Target, the tail component gp10 of bacteriophage HK97: MGFKVNDDEFDVTIGKLPQATEEVQKRILRKGANALRNNVVKNLKRSSIKESDYRHMKDDVQVSVRKDRYGDYVARVKGGKTTGVKWHLVNDGTYRTEATHFMDRSINESDAEIEAIIDEELSRWLG

Starting antibody Fv: VH: EVQLVQSGAEVKKPGESLKISCQAFGYTFTDHNIEWIRQMPGQGLEWIGLIQPEESLTNYNENFKGQATLSADKSSSTAYLQWSSLKASDTAMYFCARWAGRSVRFRYFQYWGQGTMVTVSS VL: DVVMTQTPLSLPVTPGEPASISCTSGQSDYDFSWLVRYHWYLQKPGQSPKLLIYKVSNRASGVPDRFSGSGSGTDFTLKISRVEAEDVGVYFCSQVFVPLVTFGQGTKLEIK

The two are predicted to dock like this:
């Protein structure tokens, strides 16, 4: 499972799983993306930016699973319409605010949890 | 101690079927998956497939679907490989092997049977 | 479609000298270093394969410390620091990627 960090979202991908069904692929992506989402929510702190940004962003982290233009499944972890556009500002900082680096931290904290999810789901698929 | 004991060598003619066995000792048979690997003379290792003995769930190498059939008998702690309509190119040593542990993270072959030589000639 | 390319295929070695065997996965579009498991097996003449190294770098029980594994991405290496006569046999790398297991072609290690 790979992660791509964009300005205001994560793309979560799983490479080709030979002989795997679409249902197996989607289940793994959704569980992995939800683990990442939970760490994103945890890492969005009350004081990272002024109060309005704090509560709105933390409460508005979304997961979706879709096919891309090549037919491969991708999960996305992002903010909602109004909060998502602020992610790069909170992550990277501005001339007035320090960077939080919550996006990289969330990925790093998710590695072991996602590995356990994949091991469990693949074990269920084989057995 | 964990041990996998395979049935004896077989000599077959093209078109005949094959059924070889792999009997498990020293562990609870239904707790671990059994996999089958073959080795043609002077050649490398080819994965055939795996079986989960508790529910007899199987996964096959696509190259051997329709030819190989894996099964298990829980009462005798024995896994079987069946091969329909043998060809001379199916002459090989056939191994059974067990996972080191119960989950995919332990899918490496810590325990191997001694091998069953199958010779297919006219 | 998953191919393990193992080099060299024949490895004559003078006793006491080091040896190195390389494996490369042909699936370069897989970024699954924690999904894909790489292992090494040794098959001595007339025997079944035996586990040598699991998960890239972990020695199986009873394997001497002159054997070491390393690698990342798609490239993996088995090293023997000082080859002994008992190390003769065929070395196989394997890639476990569910549901598939694939093996390299094998490297026949022989004493010069």

The site combines the target's N-terminal region, chiefly Met1 and Ile14 to Gln19, with a helix running from Ile114 to Leu126 and the terminal Gly127. At the start, the heavy chain covers the helix from Asp119 onward, while the light chain bridges the N-terminal region and the helix. Each chain is numbered sequentially, without an antibody scheme.

All structures and binding effects here are computed predictions, and none is an experimental result.

## Round 1

Light-chain D29Y/V98E/P99G underperforms the starting design in silico. The variant cannot be placed reliably, so its contacts are unknown. In the incumbent, Val98 lies against target Leu122, Trp125 and Leu126, and Pro99 against Gln19 and Trp125. A charge and a flexible glycine plausibly suit this largely hydrophobic patch poorly.

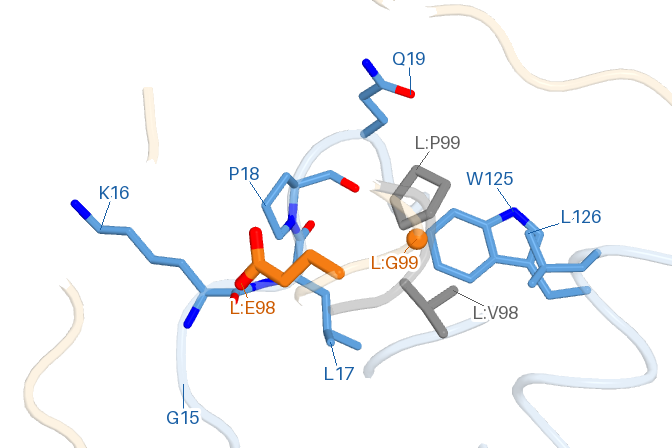
Light-chain V98E/P99G laid onto the earlier pose near target Gln19, Trp125 and Leu126, with old side chains gray, new ones orange and target residues blue. The close-ups each come from a single predicted structure, whose polar contacts are dashed; a bond that most other predictions lack is treated as absent in the text.

## Round 2

For heavy-chain N59I, the predicted effect is positive. Asn59 only grazes target Trp125 and Leu126, whereas isoleucine rests against both, probably because its nonpolar branches complement them. Heavy-chain Leu57 also reaches Trp125, although light-chain Val98 loses it. This variant becomes the incumbent.

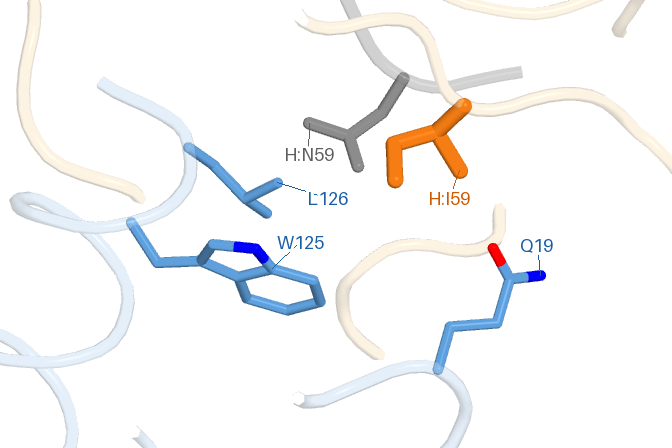
Heavy-chain N59I with target Gln19, Trp125 and Leu126.

## Round 3

Heavy-chain N33S/L57R outperforms the incumbent in silico and replaces it. Ser33 keeps asparagine's hydrogen bond to the backbone of target Leu126. Arg57 gives up leucine's contact with Leu126 but stays against Trp125 and adds a hydrogen bond to its backbone. Heavy-chain Ile59 now also reaches target Gln19. Neither edit can be credited alone.

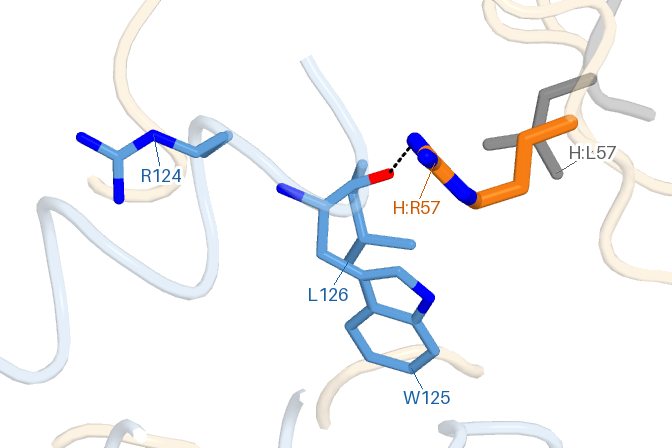
Heavy-chain L57R with target Arg124, Trp125 and Leu126.

## Round 4

Light-chain L35I is neutral in silico, and the incumbent stays. Leu35 only brushes target Ile14, Leu17, Ile118 and Leu122, and isoleucine brushes Ile14 alone. Such marginal contacts apparently contribute little.

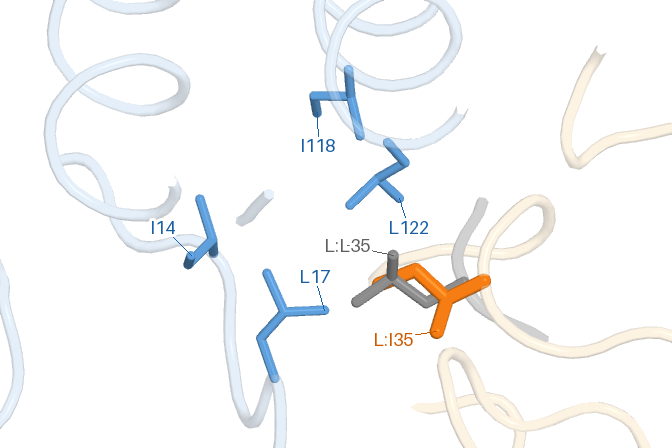
Light-chain L35I with target Ile14, Leu17, Ile118 and Leu122.

## Round 5

The predicted effect of heavy-chain S33H/S103L with light-chain P99S is negative, so the set is dropped. His33 keeps the hydrogen bond to target Leu126 and adds nonpolar contact. However, Leu103 cannot make serine's hydrogen bond to target Asp119, and Ser99 loses proline's close fit against Pro18, Trp125 and Leu126. Either loss could explain the decline.

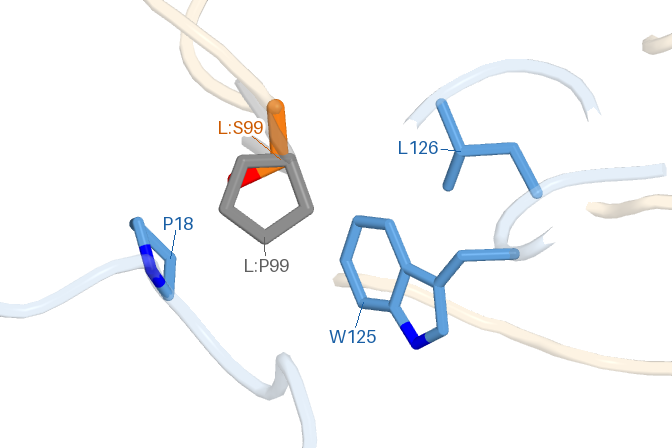
Light-chain P99S with target Pro18, Trp125 and Leu126.

## Round 6

With light-chain D31P/F32Y/F97R, the predicted effect is positive, and all three edits carry forward. Asp31 hardly meets the target, but Pro31 nestles against Gly2, Thr13 and Ile14, with backbone-to-backbone hydrogen bonding to Met1 and Gly2. Its ring may hold the loop in a suitable shape.

Tyr32 trades phenylalanine's contact with target Met1 for Gly2, Ile14 and Ile118, linking the N-terminal region to the helix. Position 97 has no persistent contact before or after.

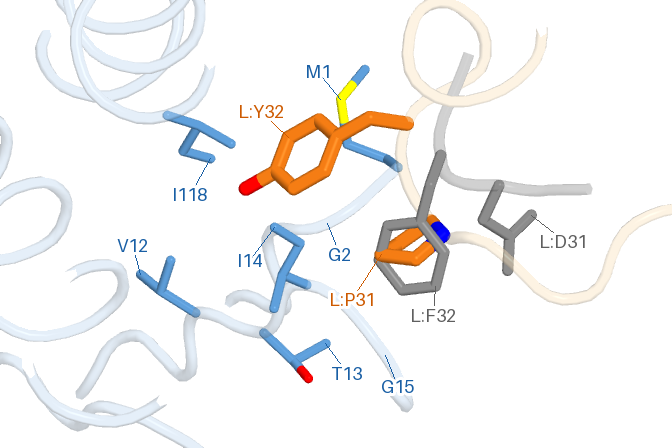
Light-chain D31P/F32Y with target Met1, Gly2, Thr13, Ile14 and Ile118.

## Round 7

Heavy-chain R57I with light-chain W34F/V56T outperforms the incumbent in silico and takes its place. Ile57 stays against target Trp125 without arginine's hydrogen bond, suggesting that bond is dispensable. The smaller ring of Phe34 keeps target Glu115 and Ile118 and adds Asp119, while position 56 has no lasting contact either way.

Heavy-chain Ser33 gains a hydrogen bond to the backbone of target Gly127, and Gln52 moves its own from Gly127 to the Arg124 backbone. The credit cannot be divided among the edits.

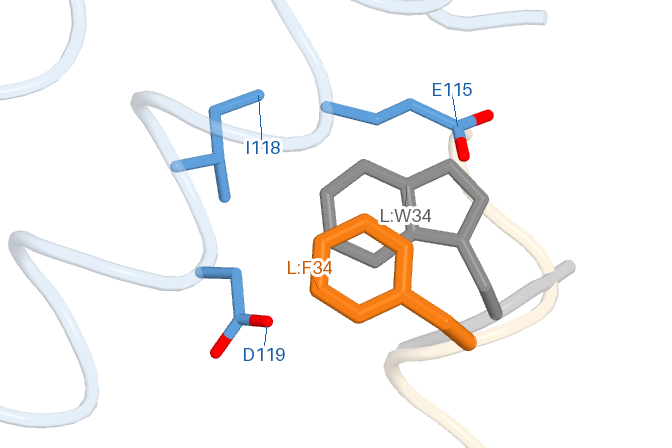
Light-chain W34F with target Glu115, Ile118 and Asp119.

## Round 8

Heavy-chain D31N with light-chain Y32R/F34E underperforms in silico by a wide margin and is discarded. Heavy-chain position 31 remains peripheral. Arg32 forms a salt bridge with target Glu115 but loses tyrosine's contacts with Gly2, Ile14, Ile114 and Ile118. Glu34 has no stable contact, perhaps repelled by target Glu115 and Asp119. One salt bridge seems a poor exchange for two well-seated aromatic rings.

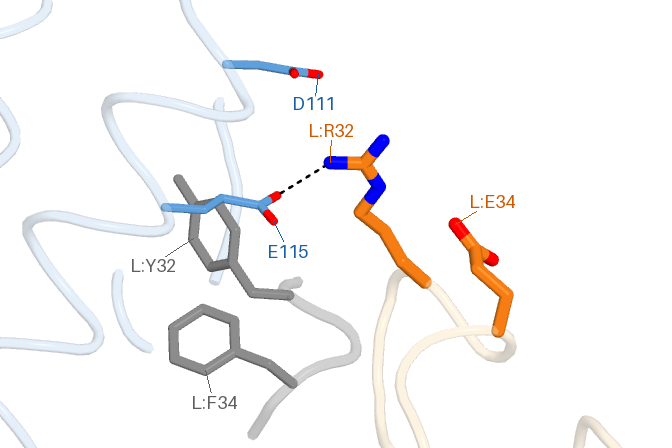
Light-chain Y32R/F34E with target Asp111 and Glu115, the old binder laid onto the new pose.

## Round 9

Heavy-chain S103Y with light-chain P31S/L100M has a strongly negative predicted effect, leaving the incumbent in place. Tyr103 leans on target Asp119 and Glu120 but lacks serine's hydrogen bond. Ser31 loses proline's backbone bonds and its fit along Gly2 and Thr13 to Gly15, and Met100 gives up leucine's contact with Pro18. A new salt bridge from heavy-chain Arg102 to target Glu120 does not appear to compensate.

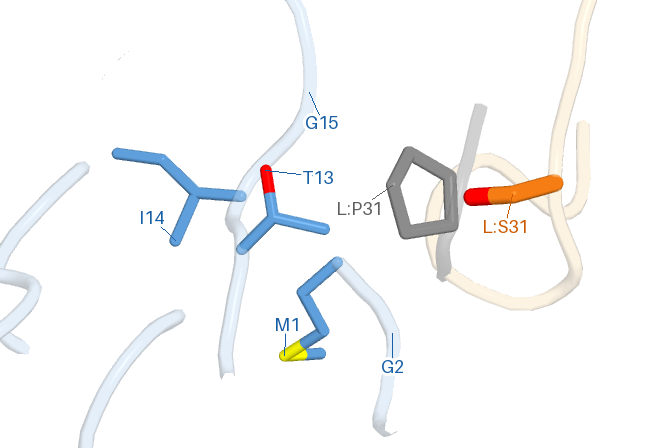
Light-chain P31S with target Met1, Gly2, Thr13, Ile14 and Gly15.

## Round 10

Light-chain L100F performs about as well as the incumbent in silico and is not kept. The ring retains target Pro18 and adds Gln19, to which heavy-chain Glu62 also gains a hydrogen bond. Meanwhile light-chain Tyr30 loses target Gly15, so gains and losses may cancel.

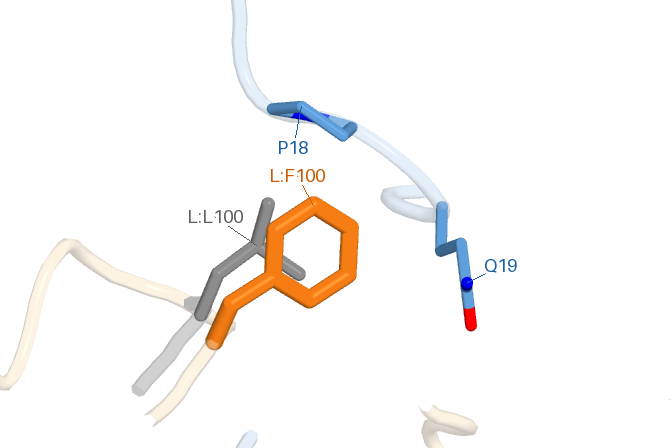
Light-chain L100F with target Pro18 and Gln19.

## Round 11

For heavy-chain Q52N/I59N/A100G, the predicted effect is sharply negative, and the incumbent stands. No dependable pose emerges, so only the old contacts offer clues. Asn52 may be too short to reach the target's Arg124 backbone, and Asn59 reverses the favorable edit of round 2 beside Trp125 and Leu126. Ala100 has no regular target contact, though glycine could loosen its loop.

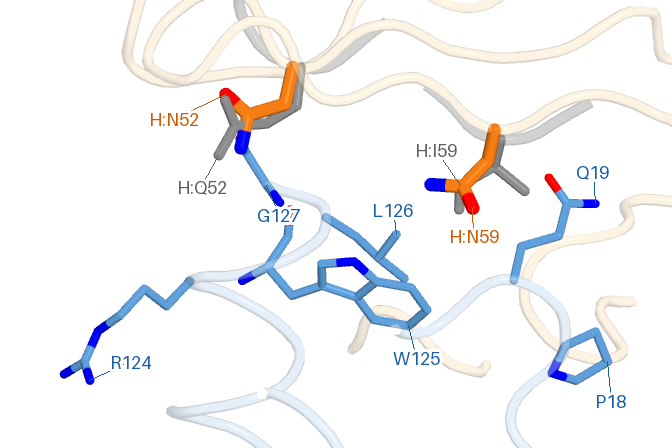
Heavy-chain Q52N/I59N laid onto the earlier pose near target Gln19, Arg124, Trp125 and Leu126.

## Round 12

Light-chain P31G underperforms in silico and is rejected. Glycine merely skims target Met1, losing proline's backbone bonds and close contacts. Neighboring Tyr30 and Tyr32 also lose target Gly15 and Ile14, respectively. This single edit isolates proline's value. Since aspartate and serine also make little contact here, the ring probably both fills space and organizes the loop.

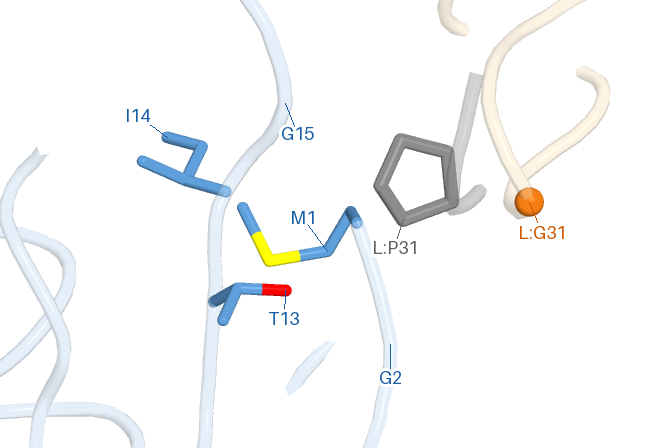
Light-chain P31G with target Met1, Gly2, Thr13, Ile14 and Gly15.

## Round 13

Heavy-chain I57F/I59L/S103N falls far short of the incumbent in silico and is set aside. Its placement is too uncertain to yield contacts. The edits replace both isoleucines on target Trp125 and the serine bonded to Asp119. Shape may matter as well as hydrophobicity around Trp125, but the change at 103 could equally be responsible.

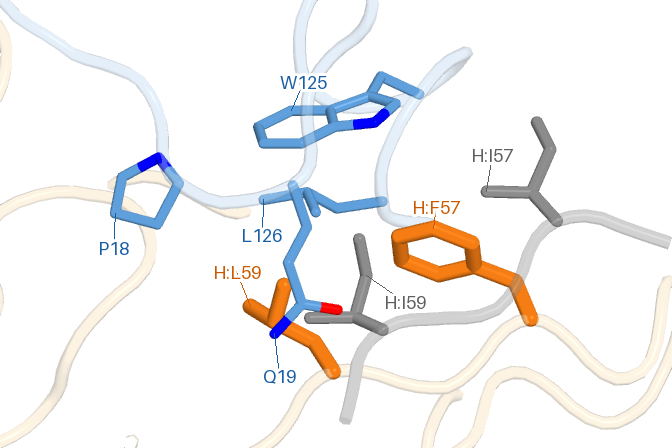
Heavy-chain I57F/I59L with target Pro18, Gln19, Trp125 and Leu126.

## Round 14

The predicted effect is negative for heavy-chain H32L with light-chain F34Y, and neither is kept. Heavy-chain position 32 only grazes target Gly127 in both forms. Tyr34 keeps Glu115 and Ile118 but loses Asp119, while light-chain Pro31 loses its bond to target Met1 and its contact with Thr13. The added hydroxyl may shift the loop, although the two edits are not separated.

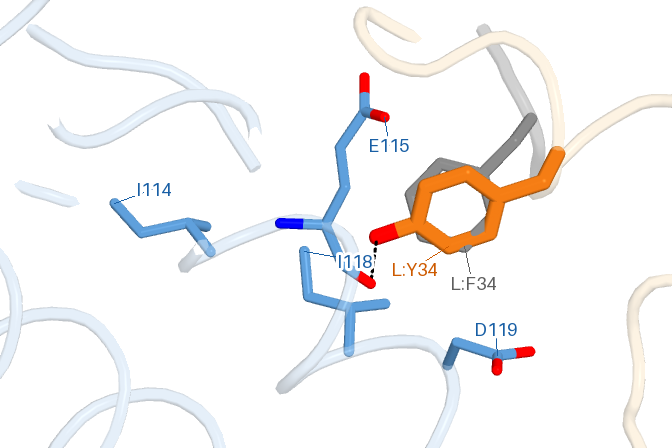
Light-chain F34Y with target Ile114, Glu115, Ile118 and Asp119.

## What the predictions favor

The best design is the incumbent from round 7, carrying heavy-chain N33S/L57I/N59I and light-chain D31P/F32Y/W34F/V56T/F97R. It far outperforms the start in silico, with moderate confidence in its modelled interface.

Final sequence: VH: EVQLVQSGAEVKKPGESLKISCQAFGYTFTDHSIEWIRQMPGQGLEWIGLIQPEESITIYNENFKGQATLSADKSSSTAYLQWSSLKASDTAMYFCARWAGRSVRFRYFQYWGQGTMVTVSS VL: DVVMTQTPLSLPVTPGEPASISCTSGQSDYPYSFLVRYHWYLQKPGQSPKLLIYKTSNRASGVPDRFSGSGSGTDFTLKISRVEAEDVGVYFCSQVRVPLVTFGQGTKLEIK

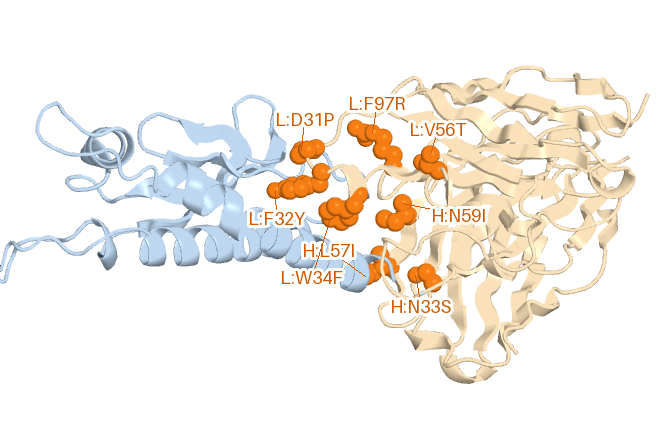
The final complex, with the target pale blue, the binder pale orange and side chains that differ from the start as orange spheres.

Around target Trp125 and Leu126, the predictions favor nonpolar cover from heavy-chain Ile57, Ile59 and Trp99 and light-chain Pro99, with light-chain Val98 on Leu122. The nearby target backbone takes hydrogen bonds from heavy-chain Ser33 and Gln52. Target Asp119 pairs with a small hydroxyl at heavy-chain 103 and a positive charge at 105.

At the target's N-terminal region, the predictions favor light-chain Pro31, followed by aromatic Tyr32 and Phe34 reaching the helix around Ile118. Heavy-chain Ile59 and light-chain Pro31 have the firmest support, because single edits test them. The other preferences rest on contacts and grouped edits.

The changes to avoid are replacing either light-chain proline, 31 or 99, with glycine or serine, putting charges at light-chain 32, 34 or 98, enlarging heavy-chain Ser103, and returning heavy-chain 59 to asparagine.